The binder covers a mostly helical face of the target, a Nif11 domain-containing protein from Candidatus Nomurabacteria. This face mixes hydrophobic and charged side chains and is bordered by acidic loops. All structures and binding effects described here are inferred by computation, and none has been measured.

The target sequence is: MSIWEQIRRPSFGKPDRLSENSPIFQKYFLIMLRRTILEKKFPFYESYQRHSVEQAMKAGPEDDIEPLIAEVAEYEKKLKNKKSAELIKFAKEEGLELTDEEIQAAKNDAKDVLIHDPEL

The starting design, a 64-residue minibinder with three helices, is: QKSLPPSPAARRVMMRMLEAAERGDERELRRIYEQGMRDFRGSKRDTASLRFVYRLILRLYFPQ

Predicted starting complex, target first:
């Protein structure tokens, strides 16, 4: 399941949905943290399908890009089922340490999703 | 064994294939691919690259 498919799932919640203790807030905060880590690991992550094809256009047919597609998918699996503290620790261990500003931005992005979609 | 990169003309066709795929238009993608295979028939380099890129686009944008 991609990050964008996770965002589209309906959720139940109202004004206190924006509390950091709220289950719906924690759900979207984790989604945003995973996205941040993936973007630090793979700078092309938001457009990796297009990026993969563009790399193939420059390479000969023996330059296999299947490892790139698999690498992104495997890294997504490593982030699955981790809580926010575990994600932050994992990112540090991977040399992708999240700054306080990046963590706050992920929180703000999660709140923006909830504000702009009241049916979540 | 290394293969040669595609010609600029073949790359332009590959870009058209990518654009069709980004619109979700698998039929147009196939049409562009088949025309490209005809147009570059005399070039092993370009036909091999075109086929490789076509199969990659199918895998990424139209997975089964």
């Amino acid at each position: 399941m991609s990050i964008w498919e996770q965002i589209r799932r309906p959720s139940f919640g109202k004004p206190d949905r924006l509390s950091e203790n709220s289950p719906i807030f924690q759900k979207y905060f984790l989604i945003m943290l995973r996205r941040t880590i993936l973007e630090k690991k793979f700078p092309f992550y938001e457009s990796y399908q297009r990026h993969s094809v563009e790399q193939a256009m420059k390479a000969g047919p023996e330059d296999d890009i299947e490892p790139l597609i698999a690498e992104v998918a495997e890294y997504e699996k490593k982030l699955k089922n981790k809580k926010s503290a575990e994600l932050i620790k994992f990112a540090k261990e991977e040399g992708l340490e999240l700054t306080d500003e990046e963590i706050q931005a992920a929180k703000n992005d999660a709140k923006d999703v909830l504000i702009h979609d009241p049916e979540l | 064994q290394k293969s040669l990169p595609p010609s600029p003309a073949a790359r332009r066709v590959m870009m058209r294939m990518l654009e069709a795929a980004e619109r979700g238009d698998e039929r147009e993608l196939r049409r562009i691919y088949e025309q490209g295979m005809r147009d570059f028939r005399g070039s092993k380099r370009d036909t091999a690259s075109l086929r490789f890129v076509y199969r990659l686009i199918l895998r990424l944008y139209f997975p089964q």

Each design is made from, and compared with, the best one so far, called the baseline. Mutations are always in the binder.

The first design carries R11Y in helix 1, where the arginine only grazes target M57. The interface after R11Y is predicted to be less stable, and the variant has no reliable placement on the target. So marginal a contact does not explain the loss.

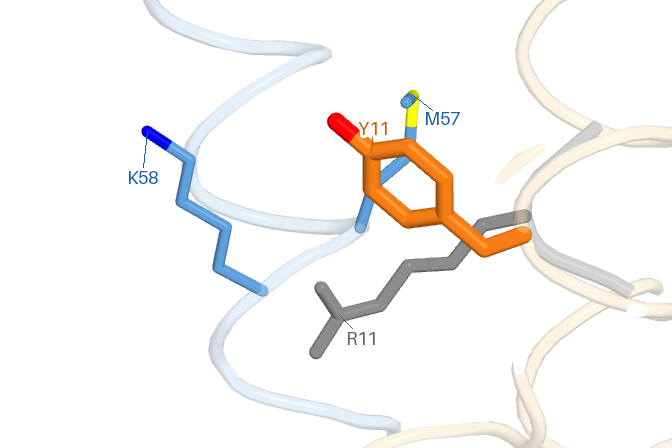
R11Y near target M57 and K58, with the old side chain in gray, the new one in orange and target residues in blue. Each close-up shows one of several predicted models, with close polar atoms joined by dashes; a bond that most other predictions lack is treated as absent in the text.

L18A shortens a helix 1 leucine that rests against target R50, V53 and M57. Put simply, the mutation is expected to make the binder stick less tightly. No dependable complex emerges, probably because a methyl group cannot fill the space between those side chains.

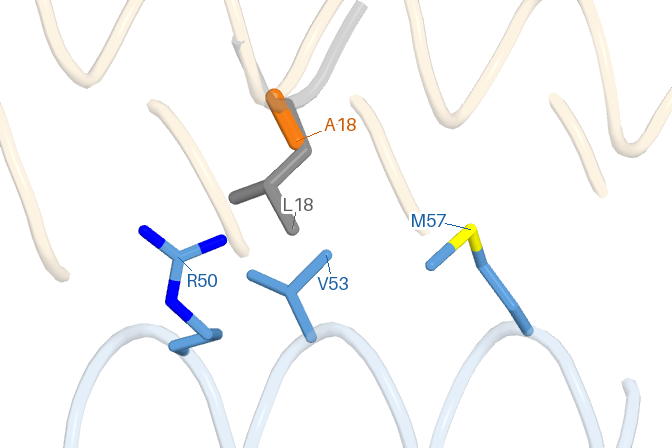
L18A beside target R50, V53 and M57.

F52V, L60V and Y61L come together in helix 3. F52 packs against target A56 and P61, while L60 and Y61 both lie against target Q49 and hydrogen-bond to Q49 and the R50 backbone, respectively. In the prediction, the set seems to hurt binding, and the binding mode becomes uncertain. Smaller side chains and the missing tyrosine hydroxyl may contribute, but their effects cannot be separated.

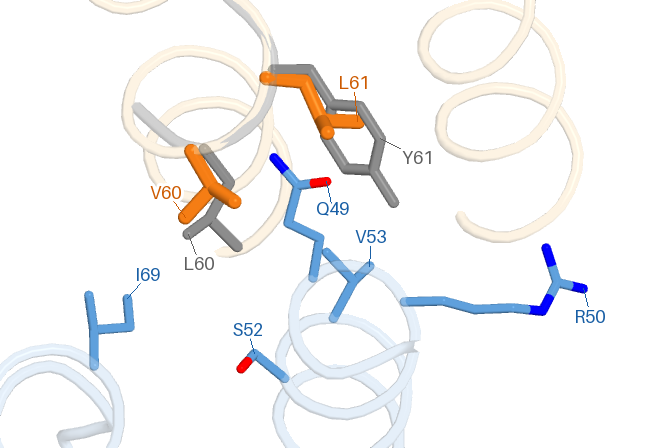
L60V and Y61L, overlaid on the earlier pose, with target Q49, R50, S52 and V53.

The next design combines E28R in helix 2 with T47A and R51K in helix 3, all at positions without a persistent target contact. The variant is predicted to bind far better and becomes the baseline. The new side chains also stay clear of the target. Elsewhere, binder R27 meets target L120 and binder F62 meets target I31, while binder R59 loses its salt bridge to target E66. An indirect effect on helix packing or charge is possible, but no single mutation can be credited.

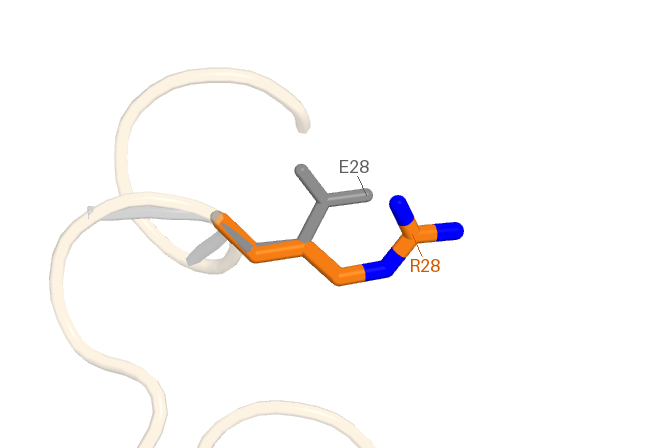
E28R, with the old binder overlaid on the new pose and no target residue near enough to draw.

Q64R alters the C-terminal residue, which brushes target K27, R34 and N81. The change seems to hurt predicted binding severely, leaving no credible pose. An added positive charge near a lysine and an arginine may be repelled.

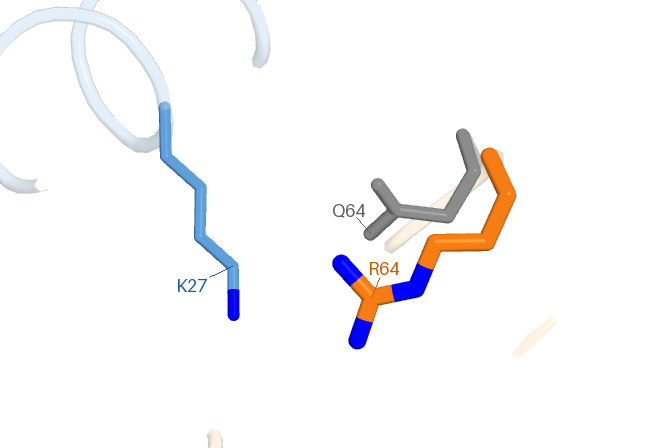
Q64R, overlaid on the earlier pose, near target K27.

L56D replaces a helix 3 leucine packed against target V53. The modelled interface is much less stable, and the binder finds no settled position. Burying a carboxylate against valine would cost it its water without supplying a polar partner.

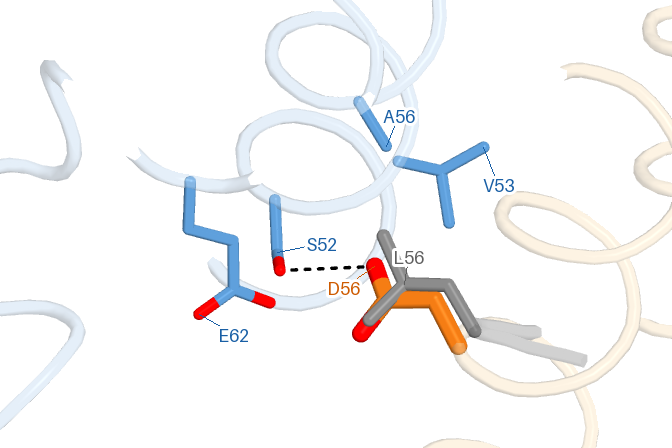
L56D among target S52, V53, A56 and E62.

L4K, R23Y and L60N are tested together. L4 skims target G60, R23 skims target V113, and the L60 backbone hydrogen-bonds to target Q49. The trio is expected to make the binder stick far less tightly. With no trustworthy structure and several mutations at once, the cause stays open.

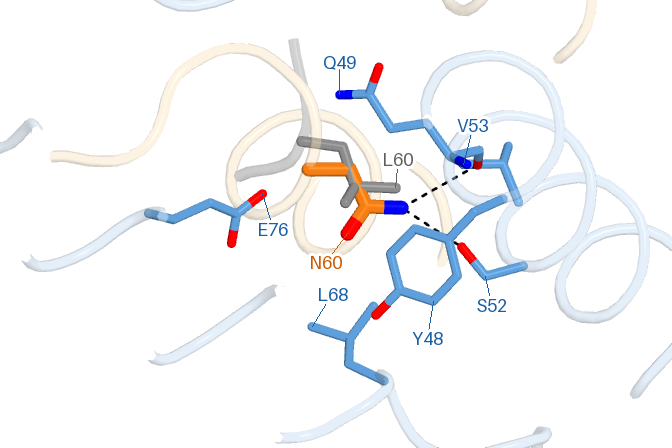
L60N with target Y48, Q49, V53 and L68.

A48F enlarges a helix 3 alanine that sits against target P61. This seems to hurt computed binding badly, and no clear docking arrangement survives. The likely reason is that a ring does not fit where a methyl group already reaches the proline.

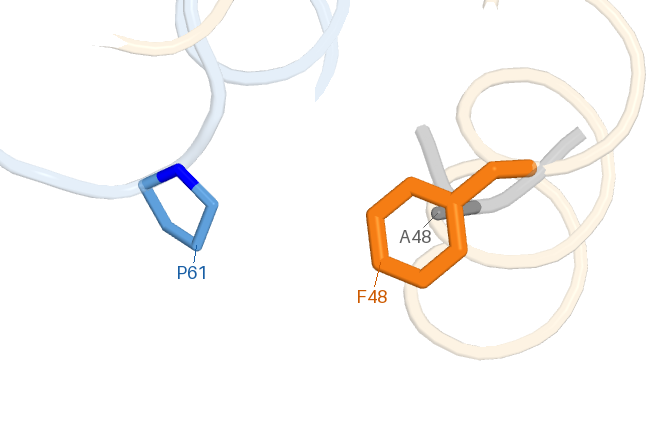
A48F next to target P61.

L18R, R23K and P63K alter the leucine against target R50, V53 and M57, the arginine at the edge of target V113, and a loop proline against target R34. The variant is predicted to bind far worse, with its placement unresolved. L18R and P63K each bring positive charge toward a target arginine, a plausible cost, though neither is tested alone.

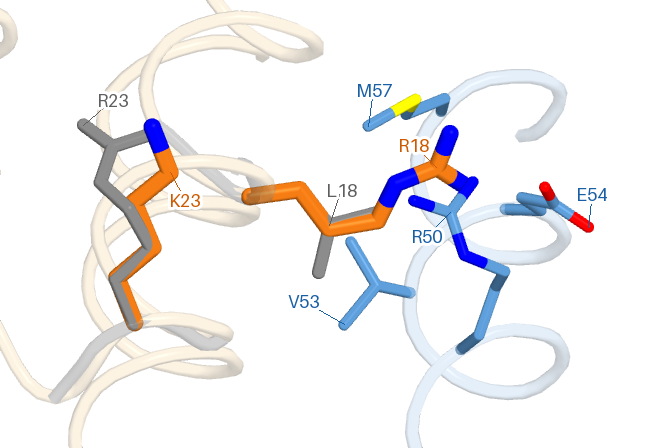
L18R and R23K, overlaid on the earlier pose, with target R50, V53, E54 and M57.

F52K exchanges the helix 3 ring that lies against target A56, P61 and I65 for a lysine. The change seems to help predicted binding greatly and is carried forward. K52 still packs against I65 and now hydrogen-bonds to the backbone of target G60, P61 and D63. Binder S3 gains a hydrogen bond to the target E62 backbone, while binder R27 leaves target L120. Lysine probably suits this site because its carbon chain preserves some packing while its amino group reaches the carbonyls of an acidic loop.

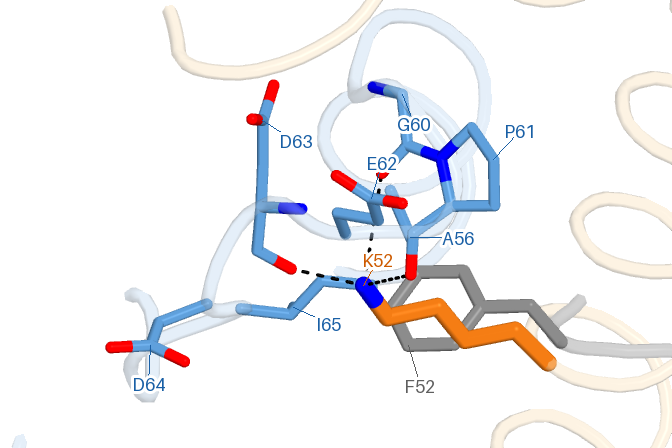
F52K with target G60, P61, D63 and I65.

P63F changes the loop proline that touches target R34. The modelled interface is about as stable as before, so the baseline stands. The ring reaches target I31 and L38 as well as R34, but the wider contact brings no evident gain, perhaps because the loop loses proline's rigidity.

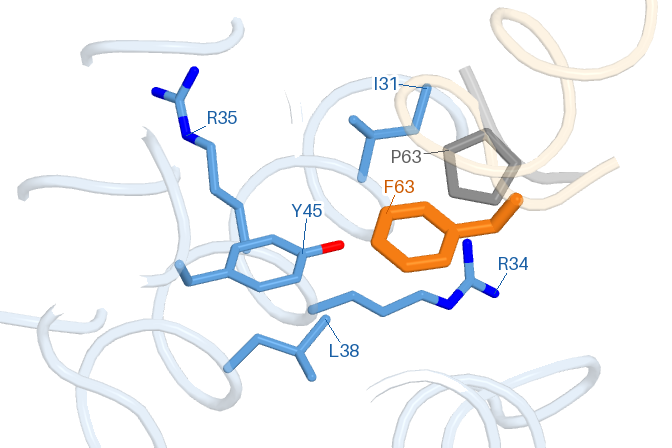
P63F beside target I31, R34 and L38.

S49R lengthens a helix 3 serine that lightly touches target A59, G60 and P61. Put simply, the binder is expected to stick far less tightly. The arginine packs against target M57 and hydrogen-bonds to the M57 and A59 backbone. However, binder S3 loses its hold on target E62, and binder K52 its bond to target G60. The new contacts appear to come at the expense of more useful ones.

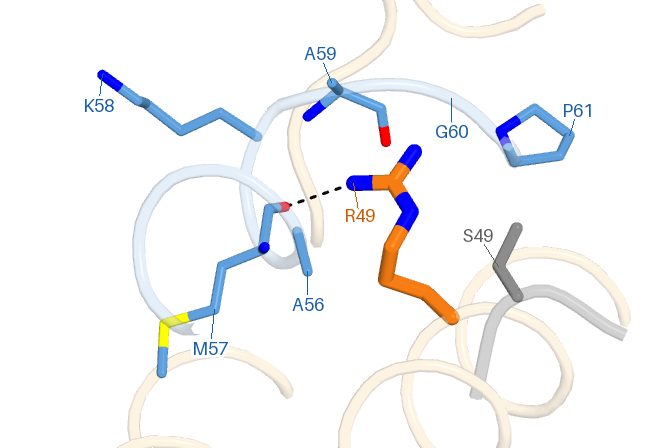
S49R with target M57, A59, G60 and P61.

F62I replaces a loop phenylalanine nestled against target Y28 and I31. In the prediction, this seems to hurt binding sharply. Isoleucine keeps no lasting target contact, which suggests that the site needs the reach or flat face of the ring as well as hydrophobicity.

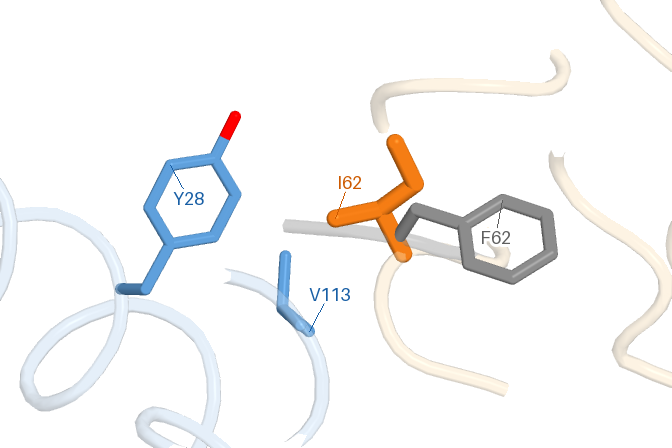
F62I, with the old binder overlaid on the new pose, near target Y28 and V113.

E26N changes a helix 2 glutamate that forms a salt bridge with target K27 and a hydrogen bond with target Y28. The variant is predicted to bind far worse. Asparagine holds neither partner, and binder R27 parts from target E119. A restored salt bridge between binder R59 and target E66 does not compensate. The missing negative charge is the likely cause.

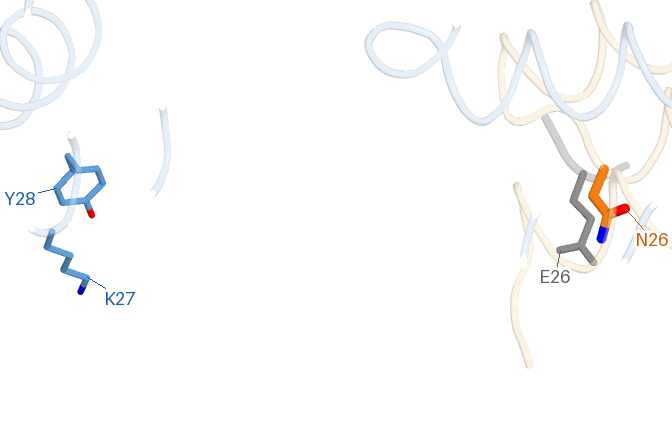
E26N with target K27 and Y28.

A48V, I57Y and Y61W each add bulk to helix 3. A48 touches target P61, I57 touches target V53, and Y61 lies against target Q49 while bonding to the R50 backbone. Together they seem to hurt computed binding severely, and no convincing complex forms. Crowding is plausible, though it cannot be assigned to one position.

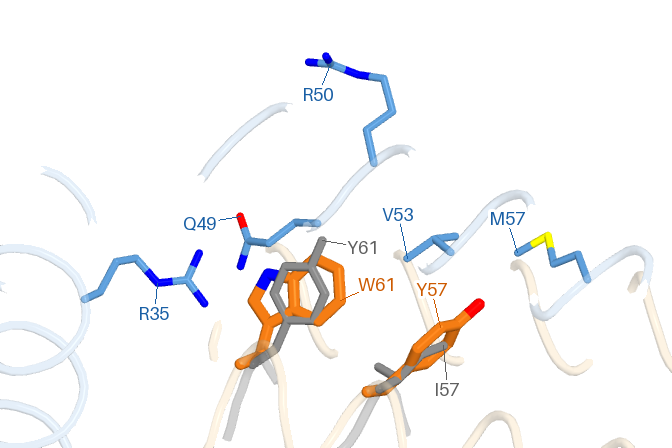
I57Y and Y61W with target Q49, R50, V53 and M57.

V53I adds one carbon to the binder's helix 3 valine, which rests on target A56. The interface is predicted to be much less stable. Isoleucine touches target M57 as well as A56, but binder E26 and F62 both lose target Y28, and binder K52 loses target I65. Even this small addition may shift the whole binder on its site.

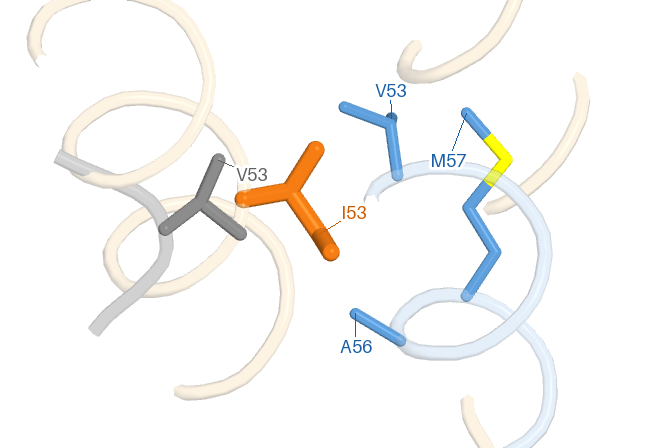
V53I against target V53, A56 and M57.

K2A, L18I and E22Q make up the next design. K2 grazes target D63, L18 packs against target R50, V53 and M57, and E22 forms a salt bridge with R50. The set is expected to make the binder stick far less tightly, and its position cannot be established. Losing the salt bridge or reshaping the side chain at 18 could each be responsible.

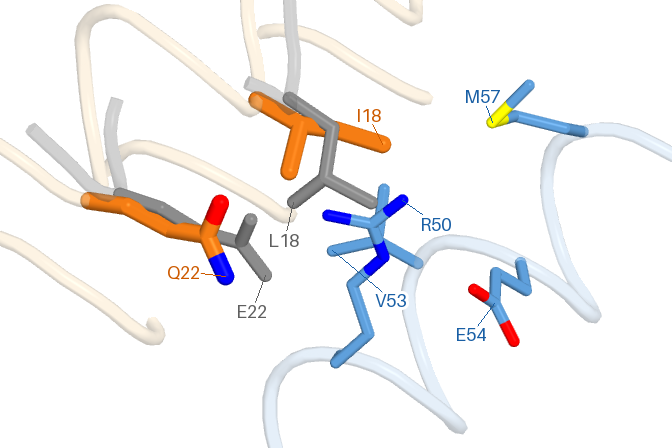
L18I and E22Q with target R50, V53, E54 and M57.

E26D shortens the glutamate paired with target K27 and Y28. This seems to help predicted binding, and the design becomes the baseline. Aspartate keeps both interactions. The backbones of binder A21 and E22 gain hydrogen bonds to target R35, and binder D25 meets target V113, while binder L18 leaves target M57 and binder R27 leaves target E119. Since the similarly sized asparagine loses both partners, the charge appears essential, and the shorter acid may draw this end of the binder closer.

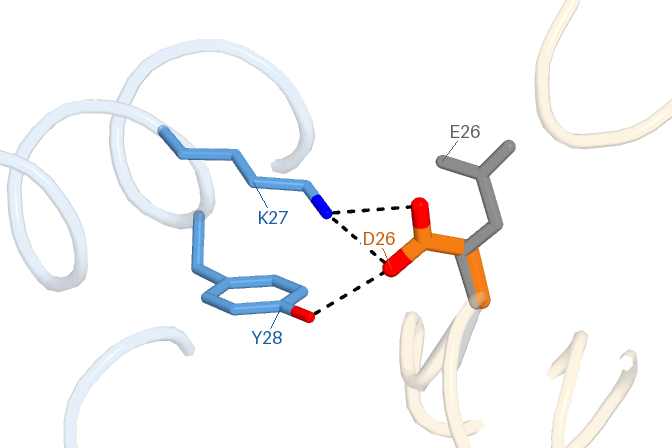
E26D, with the old binder overlaid on the new pose, beside target K27 and Y28.

The best design overall carries E26D, E28R, T47A, R51K and F52K. It has a confidently modelled interface and is predicted to bind far better than the start.

Its sequence is: QKSLPPSPAARRVMMRMLEAAERGDDRRLRRIYEQGMRDFRGSKRDAASLKKVYRLILRLYFPQ

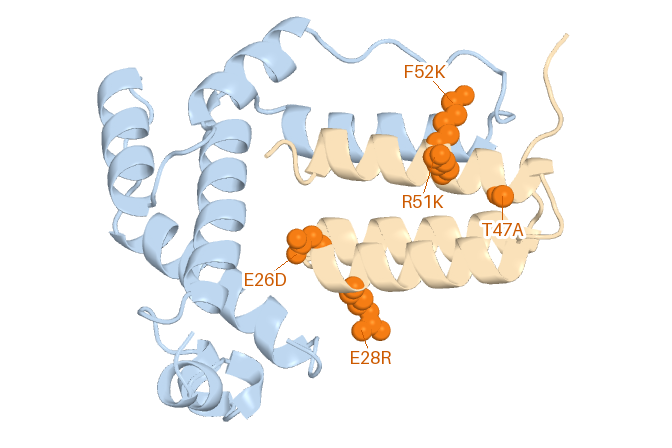
The final complex, with the target in pale blue, the binder in pale orange and side chains that differ from the start as orange spheres.

For this target, the predictions favor a closely fitted hydrophobic center. Binder M14, M15, L18, V53, L56 and I57 cover target V53, A56 and M57, with L60 and Y61 holding the stretch around target Q49. Single mutations support leucine at 18 and 56, valine at 53, small residues at 48 and 49, and an aromatic ring at 62 against target I31.

Around that center, the predictions favor specific polar partners: lysine at 52 for the backbone of the target's P61 to D63 loop, and an acid at 26, preferably aspartate, for target K27 and Y28. Binder E22 pairs with target R50 and binder R31 with target D117 and E119, though neither is tested alone. R28, A47 and K51 are supported only as a group, and position 63 accepts proline or phenylalanine. The changes to avoid are tyrosine at 11, charge at 56, arginine at 64, loss of the charge at 26, and extra bulk at 48, 49 or 53, even when the larger side chain makes new contacts.